# Mutating a minibinder against a GntR family transcriptional regulator

The target was a GntR family transcriptional regulator from *Parvibacter caecicola*.

Target sequence: MVPKDGIMAQPQFQLDKDSPTPLWVQLRSQIVNMIRHGQLQPEQKMPTVRGLAQQLEVSPSVINQCYRYLRATGYLESQQGSGVRVRRRTDNMIDSDFPKAAKLLNDFIDAYTAMGMPLDGVADAVAYAVAARTLDPDNRDAIMDLYREEAEQTEKEGR

Starting binder: GWLKEFFKLLLKSARRLLKAIEKAAEAGPSTEEEKKEAYEKFADVRDDIYDELEDFVDEHSDEISDKDYKSIEKAFSIVFDIFELLLIGVVDQ

Predicted structure:
Amino acid sequence: MVPKDGIMAQPQFQLDKDSPTPLWVQLRSQIVNMIRHGQLQPEQKMPTVRGLAQQLEVSPSVINQCYRYLRATGYLESQQGSGVRVRRRTDNMIDSDFPKAAKLLNDFIDAYTAMGMPLDGVADAVAYAVAARTLDPDNRDAIMDLYREEAEQTEKEGR
Amino acid sequence: GWLKEFFKLLLKSARRLLKAIEKAAEAGPSTEEEKKEAYEKFADVRDDIYDELEDFVDEHSDEISDKDYKSIEKAFSIVFDIFELLLIGVVDQ
Repeated sequence: MVPKDGIMAQPQFQLDKDSPTPLWVQLRSQIVNMIRHGQLQPEQKMPTVRGLAQQLEVSPSVINQCYRYLRATGYLESQQGSGVRVRRRTDNMIDSDFPKAAKLLNDFIDAYTAMGMPLDGVADAVAYAVAARTLDPDNRDAIMDLYREEAEQTEKEGR
Repeated sequence: GWLKEFFKLLLKSARRLLKAIEKAAEAGPSTEEEKKEAYEKFADVRDDIYDELEDFVDEHSDEISDKDYKSIEKAFSIVFDIFELLLIGVVDQ
């Protein structure tokens, strides 16, 4: 059997108009998954709102809502002029090694909790470590102080 | 001061993402539809956080330099990526 790839009716995006899931949410999820799996590359130009709406046989408002959300959440960005493109997000992670990255992260969690630290503290530790590494060095001491204040309050509350 | 409110938002956000992962683990999704639902619920939490981040940036726009804005955006992006890796380990394990 020789599949007719790509050229069949709408192979990149499939919307189920009978699903209780809103159409813009369905489209949003597919775009995010394609970005994560490399089917949509960083800086790749997205279809126009009108073009994609025609292709998927939906109101342009569905596409507009989806694109606006994805721009606000950092998956897409405005291109010079009127277009929209995939934002480069993989510069923070080695994209081709997601399973290895997941293993390293889980190993960290295991080690952290083995020290007797509560699992809820993982979230705070991650937030602190990321803030300390991404903000201007002038802010690092203040971030450490804020993290210590939160840790002290959490300990007093026994949570 | 934008820094304290930024850090409080980042902490709150990380806790919400972890809670969403814990709920996914408790649900134990096994079918592809259940896994898709788990990812969608996590994405909904992330969406709410980005709405809050947008409000924060608007509220502090006079105080946040372009450099600080990039750092804030990067911090949240990295946090989301880290917790999404955890979610993958729970849902698609």

Every structure and binding outcome described here was computed, not measured.

## Arg15Phe and Arg46Glu

This variant was predicted to bind far more weakly than the starting design, and yielded no reliable model of the complex. The binder's Arg15, on helix 1, had formed salt bridges with target Asp124 and Glu150, which phenylalanine cannot do. Binder Arg46, on helix 2, had no stable contact, so the lost charge pairing was the likelier cause.

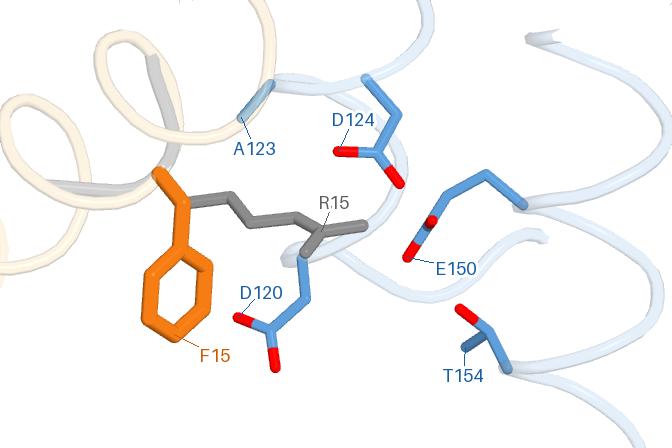
Arg15Phe near target Asp124 and Glu150, with the old side chain gray, the new one orange and target residues blue. The close-ups each come from a single predicted structure, whose polar contacts are dashed; the description keeps to bonds found in a majority of the models.

## Asp68Tyr and Phe83Val

These helix 3 mutations gave a much poorer predicted binder, with no dependable placement on the target. The binder's Asp68 had made no lasting contact, whereas its Phe83 had rested on target Ala123 and Val126. Valine may have been too short to cover that nonpolar patch.

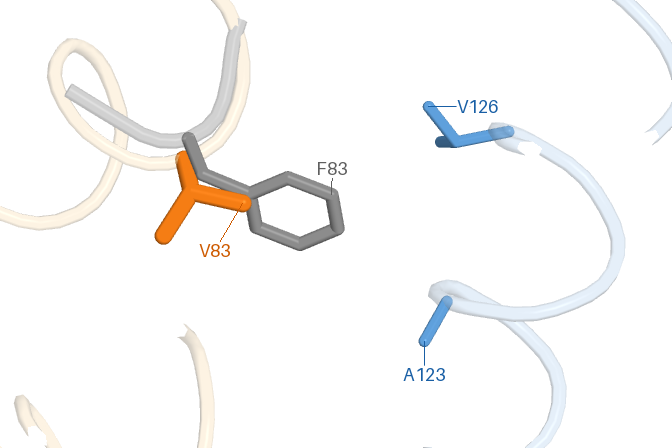
Phe83Val beside target Ala123 and Val126.

## Ala43Asp and Ala75Ser

The pair outperformed the starting design in silico and became the incumbent. On helix 2, the binder's new Asp43 formed a salt bridge with target Arg36, where alanine had made no steady contact. On helix 3, Ser75 hydrogen-bonded to target Thr134, which alanine had merely leaned on. The binder also shifted, bringing its Arg46 against target Thr73 and its Tyr50 against target Tyr69 and Ala72. Either mutation could have contributed.

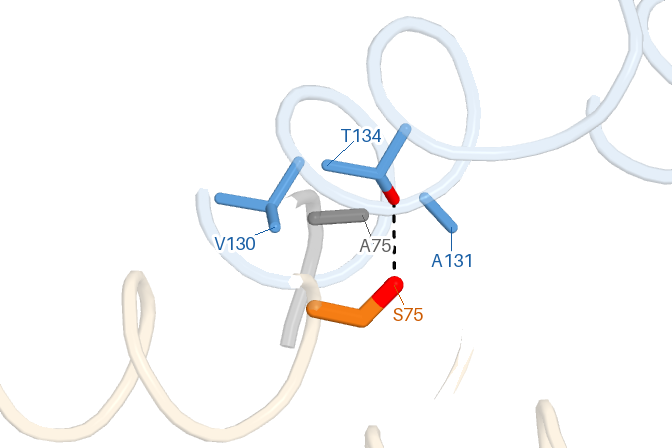
Ala75Ser with target Val130, Ala131 and Thr134.

## Asp43Ala and Phe83Tyr

This variant was expected to be a weaker binder than the incumbent. Reverting binder position 43 removed the salt bridge to target Arg36, while Tyr83 kept target Val126 but lost Ala123, perhaps because its hydroxyl suited that nonpolar surface poorly. The binder moved, and its Arg46 left target Thr73 and Tyr75.

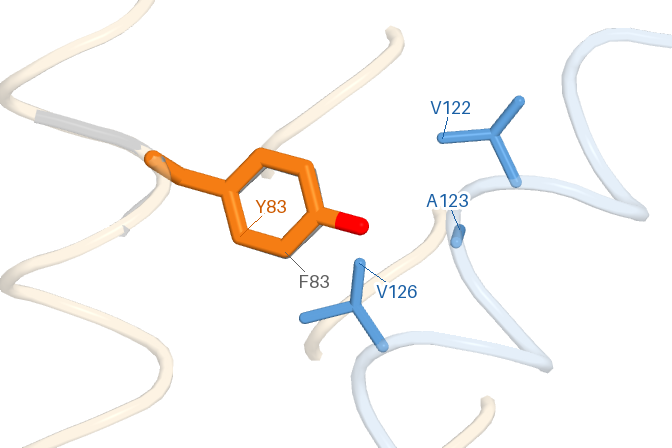
Phe83Tyr near target Val122, Ala123 and Val126.

## Arg15Asn and Ser77Met

Together these mutations were predicted to impair binding. The binder's Asn15 touched target Ala123 and hydrogen-bonded to Asp124, but, being short and neutral, replaced neither salt bridge. On helix 3, Ser77 had shared a backbone hydrogen bond with target Ala72; methionine only grazed target Ser78. The altered pose also separated binder Asp43 from target Arg36.

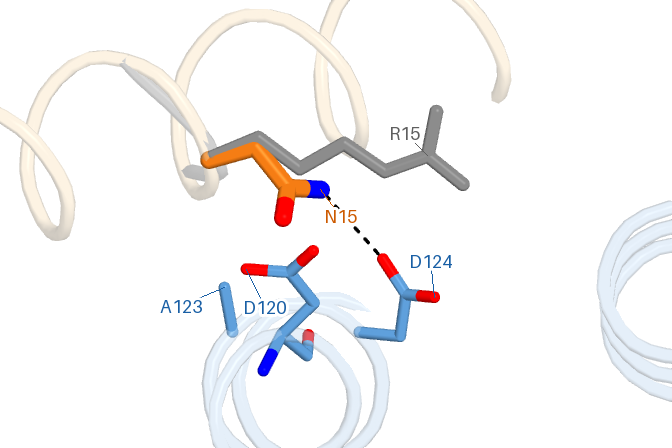
Arg15Asn with target Asp120, Ala123 and Asp124.

## Phe7Arg and Tyr50Phe

The variant underperformed severely in silico, and its position on the target was uncertain. Binder Phe7, on helix 1, had nestled among target Tyr128, Ala131, Ile143, Leu146 and Tyr147, a hydrophobic pocket where a charge would probably be costly. Binder Tyr50 had lain against target Trp24, Tyr69, Ala72 and Thr73, and losing its hydroxyl may also have cost a hydrogen bond to the Tyr69 backbone.

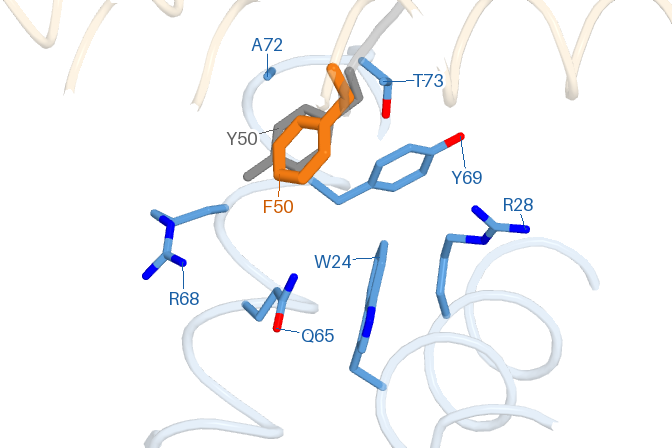
Tyr50Phe near target Trp24, Tyr69, Ala72 and Thr73.

## Leu11Ile and Tyr50Lys

Predicted binding was about unchanged, so the incumbent stayed. On helix 1, the binder's Ile11 retained leucine's packing on target Asp124 and Glu150 and added Ala127. Lys50 kept none of tyrosine's contacts, and the binder shifted, breaking the bridge from its Asp43 to target Arg36. Either Tyr50 was dispensable or Ile11 offset its loss.

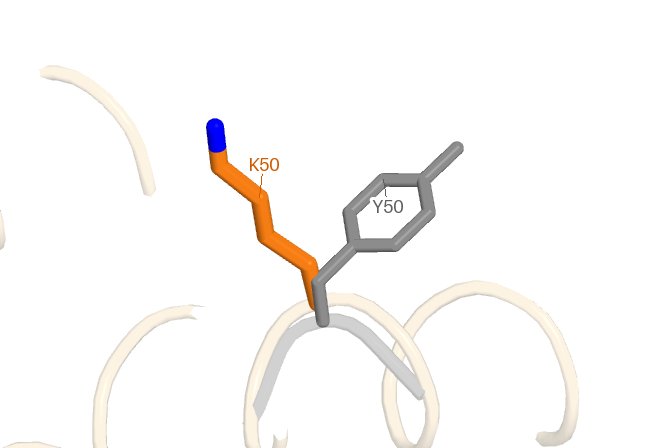
Tyr50Lys, with no target residue close enough to be drawn.

## Leu10Phe and Arg15Met

This combination was expected to be a far weaker binder and produced no trustworthy pose. Binder Leu10 had sat against target Ala127, where a ring may have been too bulky. Methionine at binder position 15 offered much of arginine's length but no charge to pair with target Asp124 and Glu150.

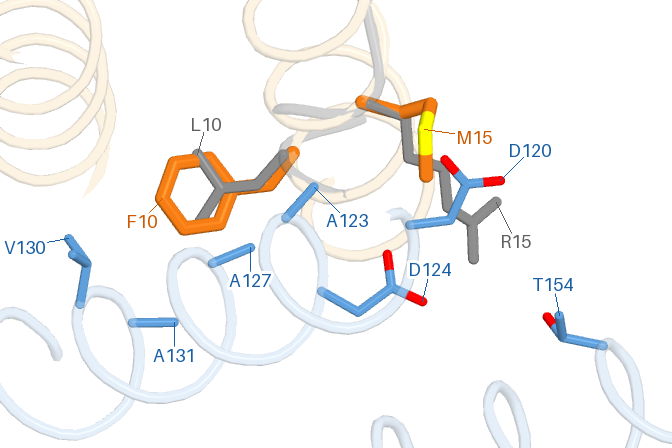
Leu10Phe and Arg15Met near target Asp124, Ala127 and Ala131.

## Tyr50Leu and Val91Ala

The variant performed about as well as the incumbent in silico and was not retained. The binder's Leu50 still touched target Tyr69 and Thr73, but lost Trp24, Ala72 and the hydrogen bond. Binder position 91 had no steady contact before or after. Tyrosine therefore seemed unnecessary at position 50, pointing to Phe7Arg as the likelier cause of the earlier large drop.

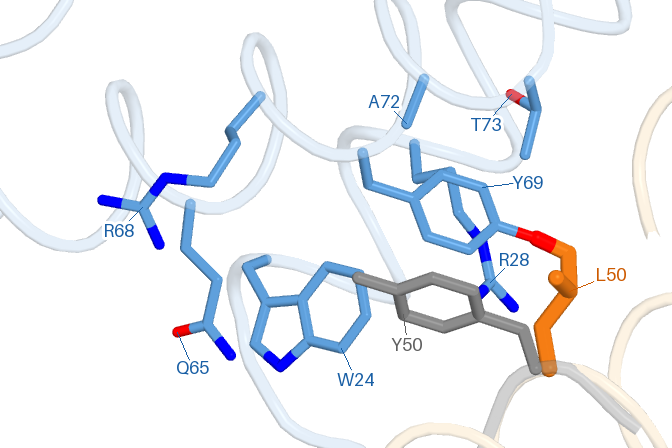
Tyr50Leu near target Trp24, Tyr69, Ala72 and Thr73.

## Ala14Lys and Lys74Thr

These mutations were predicted to impair binding greatly, leaving no credible docked arrangement. Binder Ala14, on helix 1, had packed against target Ala123, and such a close fit probably left little room for lysine. Shortening binder Lys74, on helix 3, may also have sacrificed its packing on target Thr134.

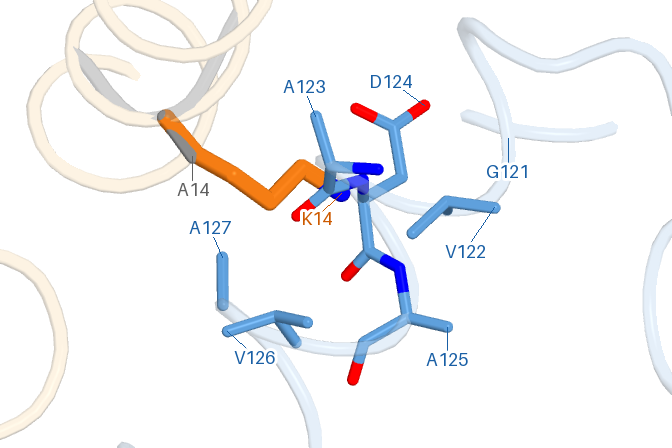
Ala14Lys against the target stretch from Gly121 to Ala127.

## Leu11Ile and Ser77Lys

This variant was predicted to bind more tightly and became the incumbent. Binder Ile11 again added target Ala127. Binder Lys77 exchanged serine's backbone bond with target Ala72 for a hydrogen bond to the Arg71 backbone and packing on Gly74. Elsewhere, binder Arg15, Tyr39 and Asp47 gained contacts with target Ala123, Arg36 and Tyr69, respectively. Neither mutation was tested alone, so the credit could not be divided.

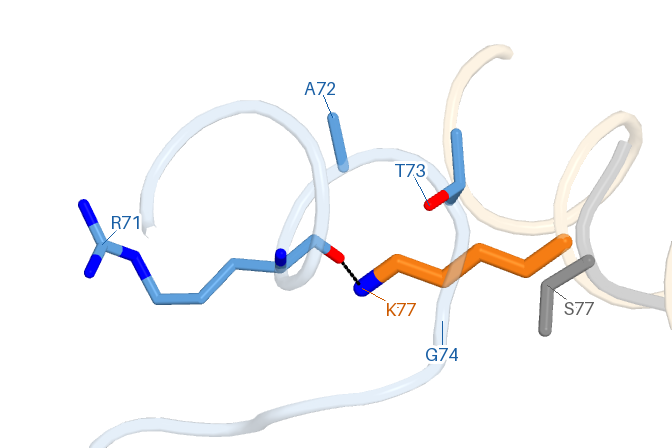
Ser77Lys beside target Arg71, Ala72, Thr73 and Gly74.

## Lys77Glu and Phe83Ile

The result was a poorer predicted binder than the new incumbent. Binder Glu77, unable to donate a side-chain hydrogen bond, lost target Arg71 and Gly74 and only brushed Ser78. Binder Ile83 lost target Ala123 and Val126, again suggesting that a branched aliphatic residue could not replace the ring. The binder repositioned, its Asp43 trading target Arg36 for Arg68.

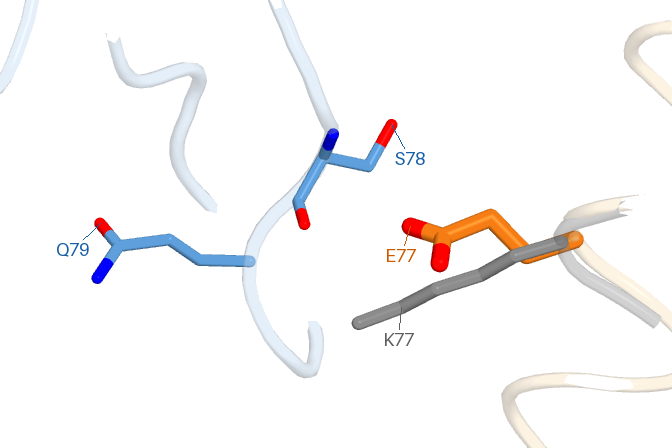
Lys77Glu near target Ser78 and Gln79.

## Leu18Met and Arg46Lys

Though conservative, these mutations underperformed in silico. On helix 1, binder Met18 touched target Val122 instead of Leu119 and Ala123. Binder Arg46 had hydrogen-bonded to target Tyr69 and Tyr75 and packed on Thr73; lysine, lacking the broad guanidinium group, made only glancing contact with target Arg68. The pose changed too, suggesting that shape mattered even with charge preserved.

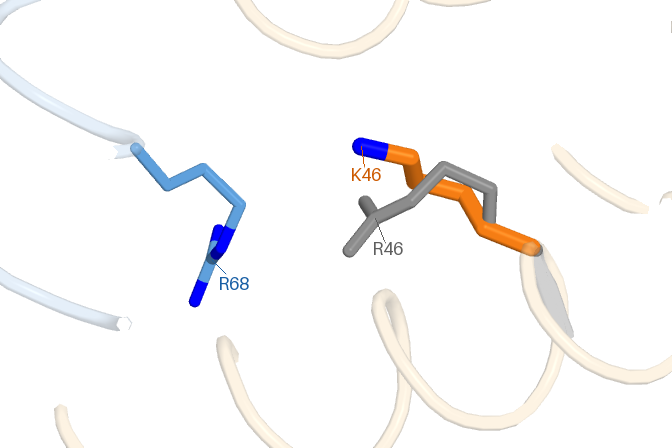
Arg46Lys near target Arg68.

## Phe7Leu and Glu84Met

This variant was a comparable predicted binder and did not displace the incumbent. Binder Leu7 kept only Ile143 of the target pocket. On helix 3, binder Met84 gave up glutamate's salt bridges with target Arg36 and Arg89 and packed on Thr90, Met93 and Phe98. As the pose shifted, binder Asp43 paired with target Arg89, and gains at this end may have balanced the losses along helix 1.

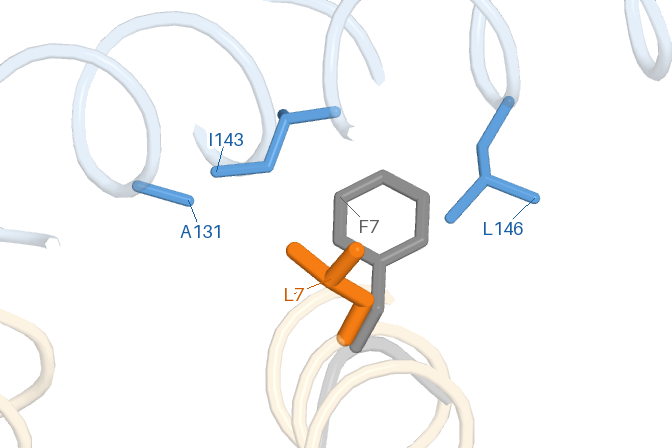
Phe7Leu with target Ala131, Ile143 and Leu146.

## Arg15His and Asp43Thr

The pair was predicted to bind more weakly. Binder His15 touched target Asp120 and Ala123 and hydrogen-bonded to Asp124, but lacked arginine's salt bridges and its hydrogen bond to target Thr154. Binder Thr43 lost the bridge to target Arg36. Both mutations removed charge pairing, and either could explain the decline.

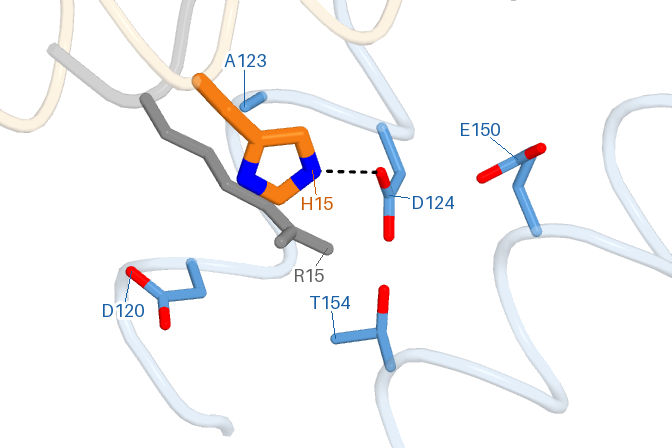
Arg15His near target Asp120, Ala123, Asp124, Glu150 and Thr154.

## Glu40Asn and Leu85Ile

These mutations were predicted to improve binding and were carried forward. On helix 2, binder Asn40 packed on target Arg36 and hydrogen-bonded to it through its own backbone, where glutamate had made no stable contact. On helix 3, binder Ile85 kept leucine's partners, target Phe98, Ala101, Ala102 and Leu105. Binder Asp43 switched to target Arg89, while binder Asp44 took over Arg36. This reorganization plausibly helped, though a better fit of isoleucine could not be excluded.

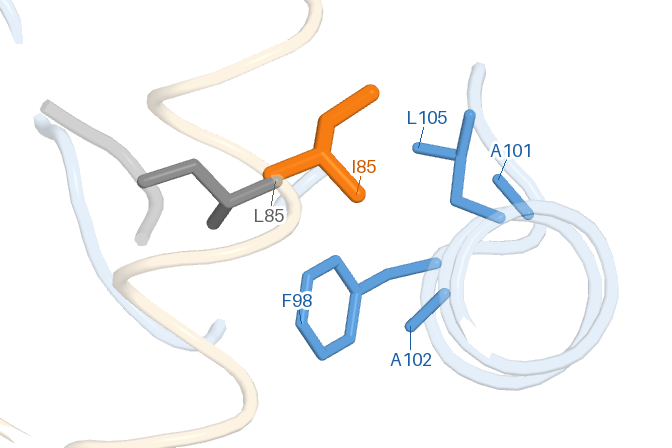
Leu85Ile among target Phe98, Ala101, Ala102 and Leu105.

## Val79Ala and Phe83Trp

Binding was predicted to stay much the same, and the incumbent was kept. On helix 3, binder Ala79 nearly lost valine's contact with target Val130, while Trp83 preserved the packing on target Ala123 and Val126. Binder Leu10 also gained target Ala131. A larger, mostly nonpolar ring thus appeared acceptable, at least beside a smaller residue 79.

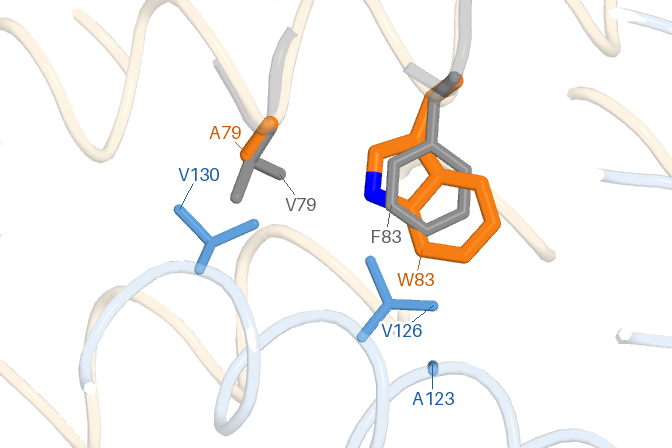
Val79Ala and Phe83Trp with target Ala123, Val126 and Val130.

## The final design and what the target favors

The best design carried Leu11Ile, Glu40Asn, Ala43Asp, Ala75Ser, Ser77Lys and Leu85Ile. It was predicted to bind far more tightly than the start, through a confidently modelled interface, although its Lys77 no longer made a steady target contact.

Final binder: GWLKEFFKLLIKSARRLLKAIEKAAEAGPSTEEEKKEAYNKFDDVRDDIYDELEDFVDEHSDEISDKDYKSIEKSFKIVFDIFEILLIGVVDQ

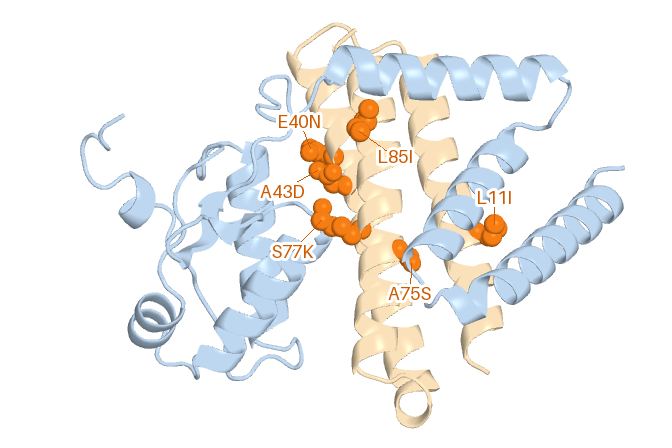
The final complex, with the target pale blue, the binder pale orange and the mutated side chains as orange spheres.

All mutations came in pairs, so individual preferences remained inferences. Along helix 1, the predictions favored arginine at binder position 15, facing target Asp124 and Glu150; every variant replacing it fared worse. They also favored a hydrophobic residue at 7 for the pocket around target Ile143, a small one at 14 against target Ala123, and aliphatic side chains at 10, 11 and 18.

On helix 3, they favored phenylalanine or tryptophan at binder position 83 over target Ala123 and Val126, aliphatic residues at 82, 85 and 86 around target Leu105, and serine at 75 to bond with target Thr134. On helix 2, they favored aspartates at 43 and 44 opposite target Arg89 and Arg36, with asparagine at 40 and arginine at 46, while position 50 was permissive.

The predictions argued against charge at binder position 7, bulk at 10 or 14, a neutral residue at 15, and valine, isoleucine or tyrosine at 83.